# Designing an antibody Fv against a helical site on a Bdellovibrio helicase

This site mixes charged and aromatic chemistry on a surface built from helices. Glutamates, aspartates, a lysine and an arginine lie among the rings of phenylalanine, tryptophan and tyrosine, so a binder has to cover nonpolar surface while accommodating charges of both signs. The target was a Bdellovibrio helicase, possibly just one domain of it, and the binder was an antibody Fv. All structures and outcomes here were computed, and none has been tested by experiment.

Target sequence: MKRSNELLPFTSDGCSMSPNGTPKEPEAFLQCCVRHDYHYWQGGTVEQKAGADEELRSCISNASDKKTGDLYWVGVRVGGGPEFKTPFRWGYGWRQHRGYDALSADEEEQVFTKTKDIDWDGIYRSLKK

Starting design: VH: EVQLQESGPSLVKPSQTLSLTCSVTGDSVSTVSWSWIRKFPGNKLEYMGYISPGGSTYYHPSLKSRISITRDTSKNQYYLQLNSVTTEDTATYYCARARLDYWGQGTSVTVSS VL: DIVLTQSPATLSVTPGDSVSLSCRASQSVNFNLHWYQQKSHESPRLLIKYISLLESGIPSRFSGSGSGTDFTLSINSVETEDFGMYFCQQDASSNSTFGGGTKLEIK

The predicted pose of the binder on its target:
């Protein structure tokens, strides 16, 4: 009997283990990190992870400076891999670890259905406290 | 490889029901969601709705009173039914996987007396 | 409905030119904004998802940017195969909508 994986509801802690912004703009990176969490939640290939990490770098660089963007990028390149059991590693939304496997049609369907249920305003409100 | 093919009439009279079939190969109509999209003259695209693996449906609110999406898992087909058509329903109709990564070739439907 | 307004309606260019196509949303679509190409007599083809992530097999000369309500599709050094229609699409809500399209044509 074929065993399918299960995608859990999307959650985000903003910029995990890092500030969501600067002292002057304490939420400047929040949308960058939530977007990055969304891609990490669904996981996928190593190329897709590299793209998501580069998006984070660019987003934070534009919100602050290149040094800060590079720092956050290094953090996710070093600690974001799917082999870790951290709460926000690559593919963290799946009950079973999947490494860098491309999403199957069933897995992409679960991303589709669960994405429709995301309350984006609620996510951001909870992170801005 | 996922392939989709629309079939059905090219001409429908006003007030009649438009019925289209999408034949799917390379994937299952019972394990993922499948959608219908149409393109009006003038290149305007409209997302009409989808049917989920559990059989529940989503329909665009403007069509909800007239549209039905169903499937036949034994034939690996799903269907569009649009009631009470008018000339404003003239369009090219596409079936697609609901994530819109695979599309059929499209079928042109004209609503005319 | 969330209205997506694409501009310009038509863009005439010579192969080798670099171009930018605009998509503006009537309200925030977060990052749930996708781009499709449709050539004559073909079905739409997904190019870019979530503002900037290229779909597998799409040439790197395509790129996307933007946030919230203002989005851009960029083509660096247009090739003859790139002429056709381009559509943006949002799925931030269950009522997905498309933009009106931009026609990219040879000058």
């Amino acid at each position: 009997m074929k065993r399918s994986n299960e995608l859990l509801p999307f959650t985000s802690d903003g910029c995990s283990m890092s500030p969501n912004g600067t002292p002057k703009e304490p939420e400047a990176f929040l949308q960058c990190c939530v977007r990055h969490d969304y891609h990490y939640w669904q996981g996928g290939t190593v190329e897709q992870k590299a793209g998501a990490d580069e998006e984070l770098r660019s987003c934070i660089s534009n919100a602050s400076d290149k040094k800060t963007g590079d720092l956050y990028w290094v953090g996710v390149r070093v600690g974001g891999g799917p082999e870790f059991k951290t709460p926000f590693r690559w593919g963290y939304g799946w009950r079973q670890h999947r490494g860098y496997d491309a999403l199957s049609a069933d897995e992409e369907e679960q991303v589709f259905t669960k994405t429709k249920d995301i309350d984006w305003d609620g996510i951001y409100r909870s992170l801005k406290k | 490889e996922v392939q989709l093919q629309e079939s059905g009439p090219s001409l429908v009279k006003p007030s009649q029901t438009l019925s289209l079939t999408c034949s799917v190969t390379g994937d299952s109509v019972s394990t993922v969601s499948w959608s219908w999209i149409r393109k009006f003259p003038g290149n305007k695209l409209e997302y009409m709705g989808y049917i989920s693996p559990g059989g529940s449906t989503y329909y665009h609110p403007s069509l909800k009173s007239r549209i039905s999406i169903t499937r036949d898992t034994s034939k690996n087909q799903y269907y569009l039914q649009l009631n009470s058509v008018t000339t404003e329903d003239t369009a090219t109709y596409y079936c697609a996987r609901a994530r819109l990564d695979y599309w059929g070739q499209g079928t042109s439907v004209t609503v005319s007396s | 409905d969330i209205v997506l307004t694409q501009s310009p309606a038509t863009l005439s260019v010579t192969p080798g030119d670099s171009v930018s196509l605009s998509c503006r949303a009537s309200q925030s679509v977060n990052f749930n904004l996708h781009w499709y190409q449709q050539k004559s007599h073909e079905s739409p083809r997904l190019l870019i998802k979530y503002i900037s992530l290229l779909e597998s097999g799409i040439p790197s000369r395509f790129s996307g940017s933007g946030s919230g309500t203002d989005f851009t599709l960029s083509i660096n050094s247009v090739e003859t195969e790139d002429f056709g229609m381009y559509f943006c699409q949002q799925d931030a809500s269950s009522n997905s909508t498309f933009g009106g399209g931009t026609k990219l044509e040879i000058k």

Residues are numbered sequentially along each chain, without an antibody numbering scheme. In the starting model, the heavy chain lay against the target's A105, E108, E109, F112 and K116. The light chain met the target's R35, Y38, H39, E55 and W120.

## The target helix from E108 to D117

The first variant changed light-chain S to K at position 94, in CDR-L3, where the serine had no consistent contact with the target. The predicted verdict on binding was an improvement over the starting design, and the mutation was kept. The lysine only grazed the target's K116 and D117. Attraction to D117 may have helped, but such faint contacts do not explain the gain.

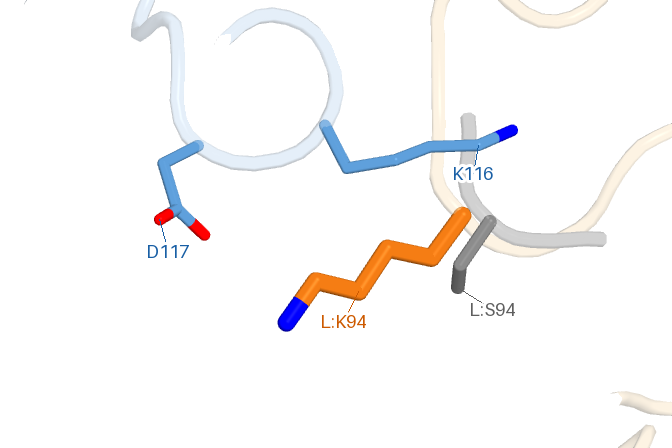
Light-chain S to K at position 94 near the target's K116 and D117, with the old side chain in gray, the new one in orange and target residues in blue. Each close-up shows one of several predicted models, with close polar atoms joined by dashes; the text counts only contacts that most of the models share.

Heavy-chain R99, in CDR-H3, formed a salt bridge with the target's E108 and rested against E108 and F112. A variant with R to Y at position 99 was built from the best design so far, and it was predicted to be the weaker binder. The tyrosine stayed against F112 and hydrogen-bonded to its backbone, but no longer engaged E108. A neutral ring apparently could not make up for the lost charge pair, and the arginine stayed.

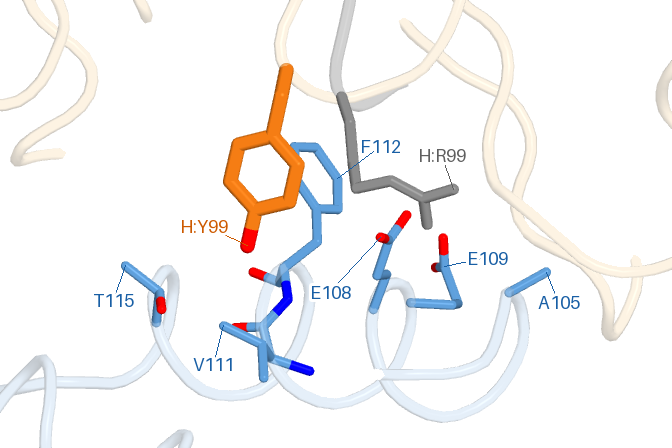
Heavy-chain R to Y at position 99, with target residues including E108, E109, F112 and T115.

The next variant combined heavy-chain S to T at position 33 with light-chain N to G at position 30. S33, in CDR-H1, hydrogen-bonded to the target's E109 through both backbone and side chain, and touched F112. N30, in CDR-L1, now hydrogen-bonded to the target's Q31 and Y124 and lay against W120 and Y124. Predicted binding strength was far lower than for the best design so far, and the pair was discarded. The complex could not be modelled reliably. Threonine's extra methyl group may have crowded E109, or glycine may have left the aromatic patch uncovered, but the two effects could not be separated.

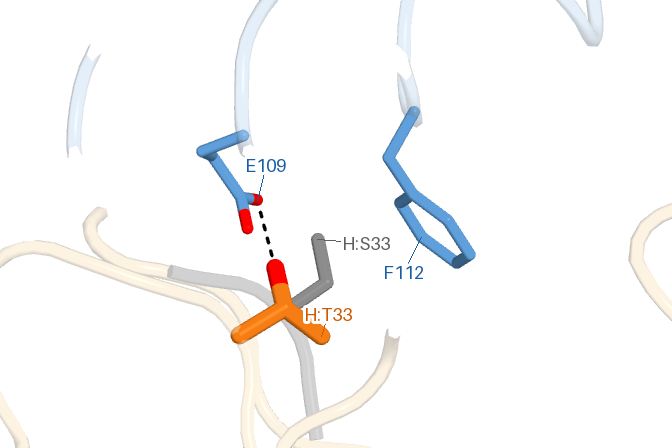
Heavy-chain S to T at position 33, with the target's E109 and F112.

Heavy-chain S to D at position 33 was then tried alone, replacing the same partner of E109 and F112. The computed effect on binding was strongly negative, and the mutation was dropped. No dependable binding geometry emerged. Aspartate would put a negative charge beside E109 while removing a hydroxyl that can donate a hydrogen bond to it, which is a plausible cause.

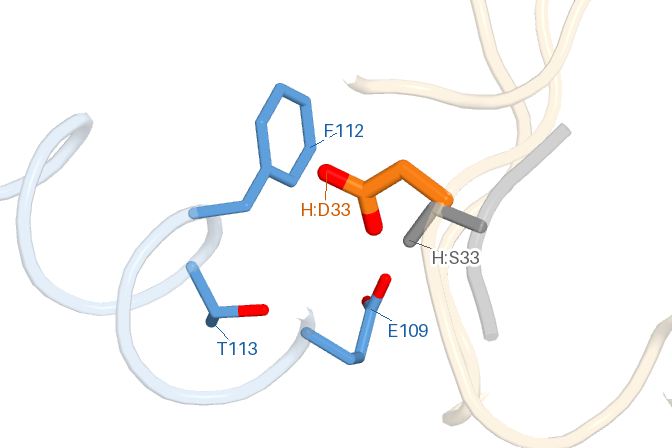
Heavy-chain S to D at position 33, superimposed on the earlier design's pose, with the target's E109, F112 and T113.

Another variant made heavy-chain S to R at position 33, again exchanging the serine that sat against E109 and F112. It was expected to bind much less tightly than the best design so far, and its placement on the target was also uncertain. A charge complementary to E109 was therefore not enough. Taken together, the variants at this position suggested a snug space suited to a small, uncharged hydrogen-bond donor, and serine was retained.

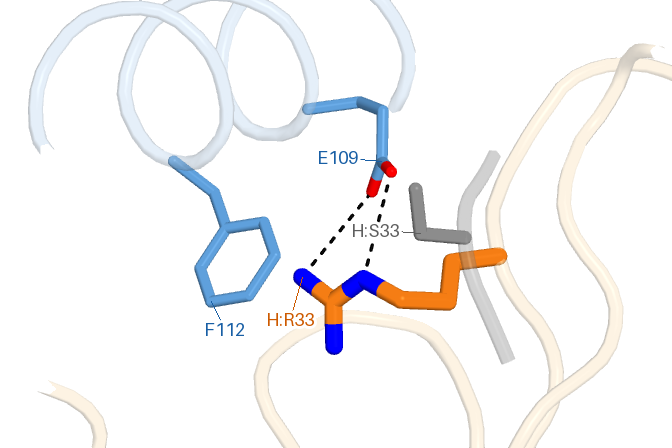
Heavy-chain S to R at position 33, with the target's E109 and F112.

## Contacts on both sides of the site

Heavy-chain V to E at position 32 was paired with light-chain Y to F at position 50. V32 touched the target's E109, while Y50, in CDR-L2, hydrogen-bonded to the target's Y38 and leaned on Y38 and H39. The predicted verdict was that binding held about steady, and neither mutation was adopted. E32 touched the target's A105 but brought its charge close to E109. F50 kept the ring contacts, lost the hydrogen bond to Y38 and showed a backbone hydrogen bond to the target's R35. Light-chain L53 also lost contact with H39. Both mutations may have been tolerated, or their effects may have cancelled.

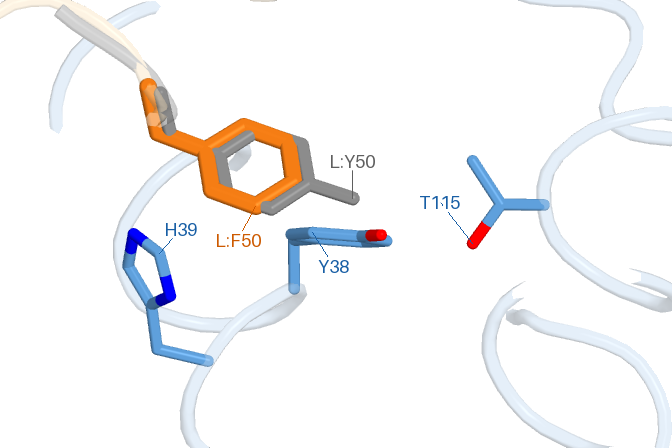
Light-chain Y to F at position 50, with the target's Y38, H39 and T115.

In CDR-H3, heavy-chain A to L at position 98 came together with R to N at position 99. A98 sat against the target's F112, and R99 touched F112 and paired with E108. Built from the best design so far, this variant was predicted to be a much weaker binder and was set aside. There was no trustworthy model of its contacts. Asparagine could not supply the salt bridge, and leucine may have been too bulky beside F112, though neither mutation could be blamed individually.

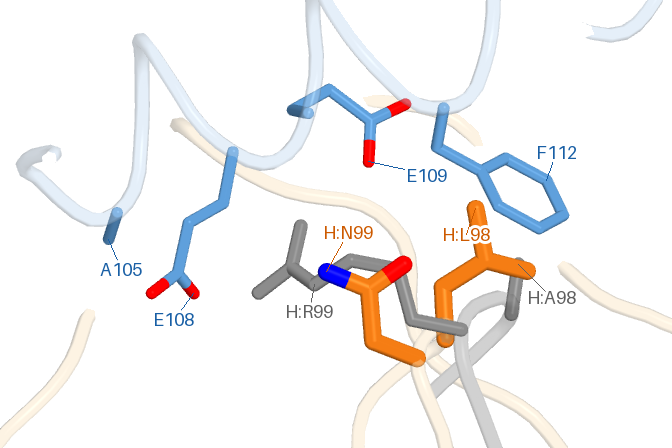
Heavy-chain A to L at position 98 and R to N at position 99, with the target's A105, E108, E109 and F112.

Light-chain N to T at position 30 replaced the asparagine that hydrogen-bonded to the target's Q31 and Y124 and contacted W120 and Y124. Modelled binding strength was lower than for the best design so far, so the mutation was not kept. Threonine made only glancing contact with Q31, W120 and Y124. Its short, branched side chain probably lacked the reach to cover the rings or preserve the hydrogen bonds.

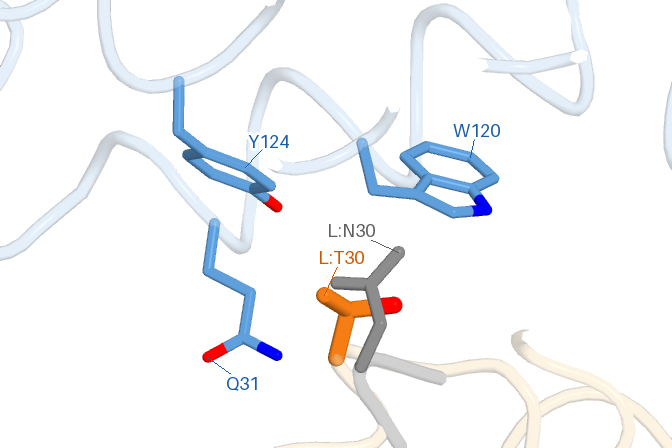
Light-chain N to T at position 30, with the target's Q31, W120 and Y124.

Heavy-chain R to D at position 99 reversed the charge of the residue that paired with the target's E108 and touched F112. The predicted effect on binding was sharply negative, and the mutation was rejected. The model did not settle on a credible complex. Aspartate would probably repel E108, consistent with the finding that every variant lacking this arginine had fared worse.

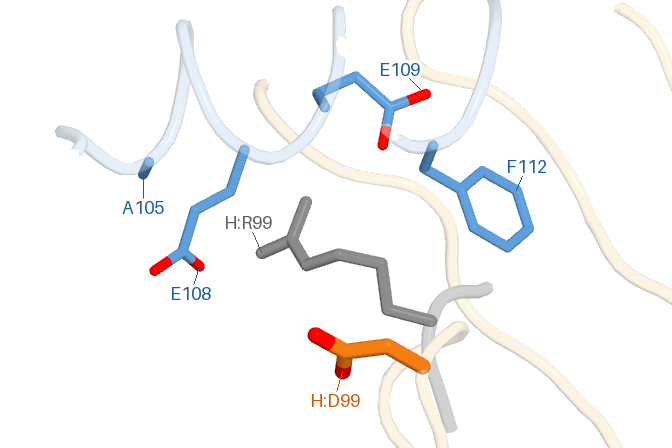
Heavy-chain R to D at position 99, with the target's A105, E108, E109 and F112.

## The aromatic patch around Y38, W120 and Y124

One variant carried three light-chain mutations: N to L at position 30, Y to K at position 50 and S to D at position 52. N30 had engaged the target's Q31, W120 and Y124, Y50 had engaged Y38 and H39, and S52 had hydrogen-bonded to R35 and E55. The variant was expected to bind less tightly than the best design so far and was not carried forward. L30 still covered W120 and Y124 but made no hydrogen bonds, and K50 touched only Y38. D52 lost the serine's hydrogen bonds and placed a negative charge near E55, while light-chain L53 lost H39. Any of these changes could have contributed.

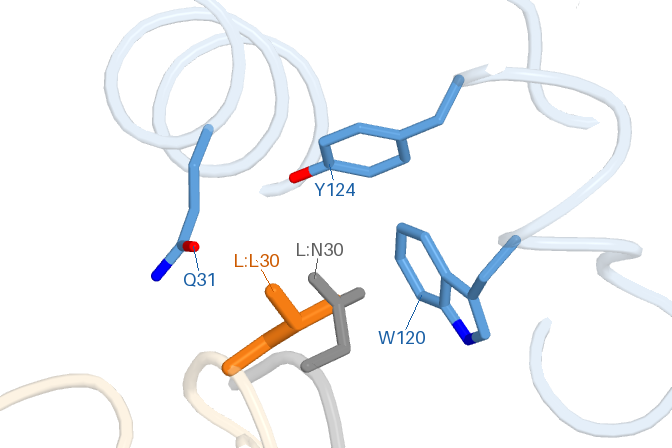
Light-chain N to L at position 30, with the target's Q31, W120 and Y124.

Light-chain F to Y at position 31 added a hydroxyl to a ring nestled among the target's V34, R35, Y38 and W120. The computed verdict was that binding worsened, and phenylalanine stayed. Y31 gained a hydrogen bond to the target's Y124, and the backbone of light-chain G66 gained one to R35. However, Y31 lost V34, and light-chain Y50 lost its hydrogen bond to Y38 and its contact with H39. Accommodating the hydroxyl seems to have shifted the light chain, at a cost the new bonds did not repay.

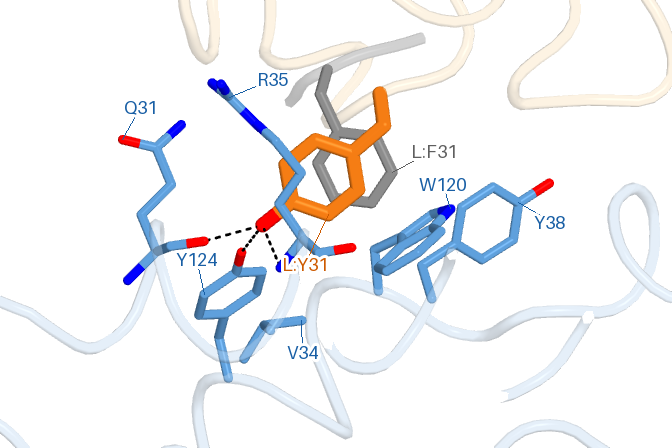
Light-chain F to Y at position 31, with target residues including V34, R35, Y38, W120 and Y124.

Light-chain N to Y at position 30 exchanged the amide that bonded to the target's Q31 and Y124 and lay against W120 and Y124. Compared with the best design so far, from which it was built, this variant was predicted to be the stronger binder, and it became the new base. Y30 lay against W120 and Y124 and hydrogen-bonded to the target's D121 in place of the earlier partners. Tyrosine probably suited the position because it offered both a broad ring and a polar tip with enough reach, a combination that glycine, threonine and leucine lacked.

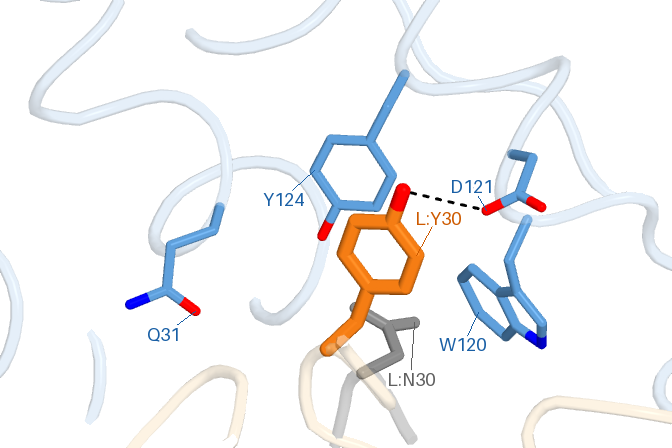
Light-chain N to Y at position 30, with the target's Q31, W120, D121 and Y124.

## The loops near E109, K116 and H39

Heavy-chain P to A at position 53, in CDR-H2, was combined with light-chain S to D at position 96, in CDR-L3. P53 rested on the target's E109, and S96 had no persistent target contact. Predicted binding strength was higher than for the best design so far, and both mutations were kept. A53 still touched E109 and now hydrogen-bonded to it through the backbone, presumably using the amide hydrogen that proline lacks. D96 formed a salt bridge with the target's K116. Meanwhile, heavy-chain V32 lost contact with E109, and heavy-chain R99 with F112. Either new polar interaction, or both, could account for the gain.

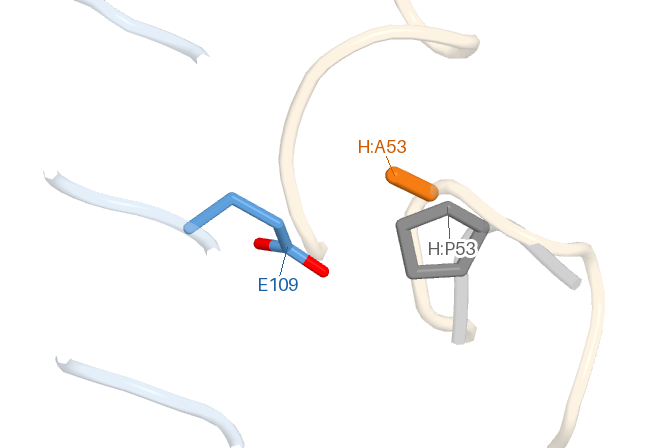
Heavy-chain P to A at position 53, with the target's E109.

Light-chain Y to F at position 50 returned, this time with light-chain I to L at position 51. Y50 hydrogen-bonded to the target's Y38 and touched Y38 and H39, while I51 lay against R35. The modelled effect on binding was roughly neutral, and the pair was not adopted. F50 again kept the ring contacts and showed a backbone hydrogen bond to R35, and L51 still touched R35. Both variants containing F50 had come out about level, suggesting that the ring mattered more than its hydroxyl.

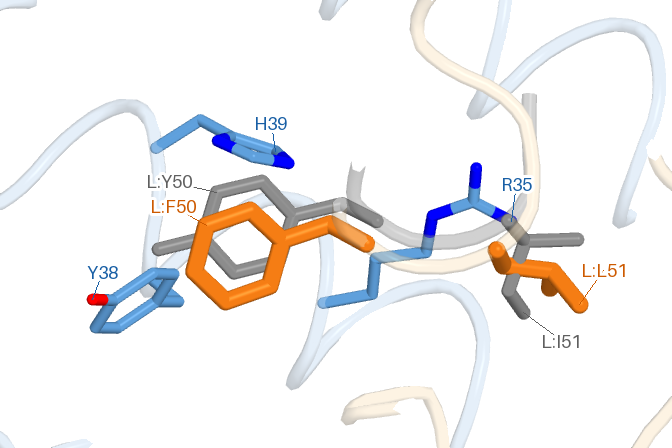
Light-chain Y to F at position 50 and I to L at position 51, with the target's R35, Y38 and H39.

A further variant joined heavy-chain T to L at position 31 with light-chain L to I at position 53 and light-chain D to S at position 91. T31 only brushed the target's A105 and E109, L53 touched H39, and D91 had a marginal contact with K116. The variant was expected to bind more tightly than the best design so far, and all three mutations were kept. L31 remained at the fringe of A105 and E109, I53 lay against the target's E55 instead of H39, and S91 had no regular target contact. These small shifts did not explain the gain, and no single mutation could be credited.

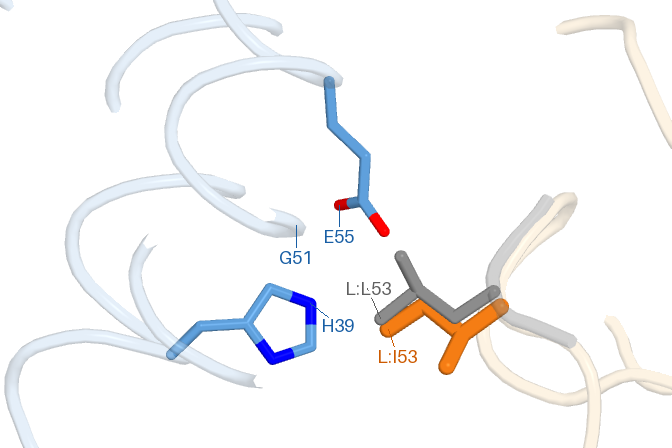
Light-chain L to I at position 53, with the target's H39, G51 and E55.

## What the target wants from a binder

That last variant was the best overall. It was predicted to bind far better than the starting design, and its interface was modelled with confidence. It carried heavy-chain L31 and A53, and light-chain Y30, I53, S91, K94 and D96.

Final design: VH: EVQLQESGPSLVKPSQTLSLTCSVTGDSVSLVSWSWIRKFPGNKLEYMGYISAGGSTYYHPSLKSRISITRDTSKNQYYLQLNSVTTEDTATYYCARARLDYWGQGTSVTVSS VL: DIVLTQSPATLSVTPGDSVSLSCRASQSVYFNLHWYQQKSHESPRLLIKYISILESGIPSRFSGSGSGTDFTLSINSVETEDFGMYFCQQSASKNDTFGGGTKLEIK

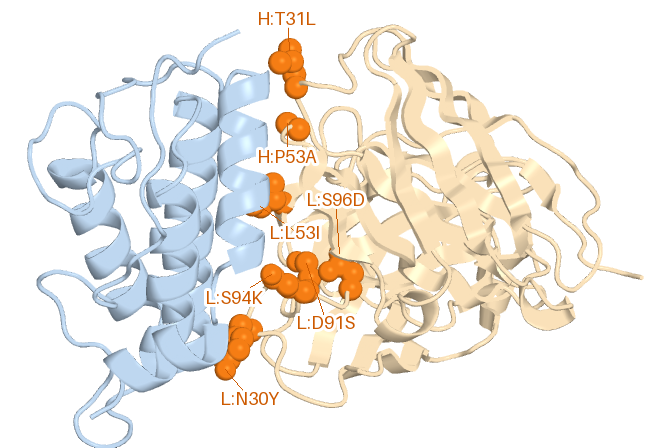
The final complex, with the target in pale blue, the binder in pale orange and side chains that differ from the start as orange spheres.

On the heavy chain, the predictions favored a small serine at position 33 to hydrogen-bond with the target's E109, and a long, positive arginine at position 99 to pair with E108. Heavy-chain S33, Y50 and A98 together covered the target's F112. A free backbone amide at heavy-chain position 53 and an acid at light-chain position 96, facing the target's K116, were favored as a pair.

On the light chain, the predictions favored tyrosine at position 30 for the target's W120, D121 and Y124, and phenylalanine at position 31 among V34, R35, Y38 and W120. Position 50 appeared to accept either of those rings against Y38 and H39. Lysine at position 94 was also favored, although its role remained unclear.

The predictions argued against charged or bulky replacements for heavy-chain S33, removal of the positive charge at heavy-chain position 99, a short branched residue at light-chain position 30 and an added hydroxyl at light-chain position 31. They also suggested caution with acids facing the target's glutamates, and with new hydrogen bonds gained at the expense of existing contacts.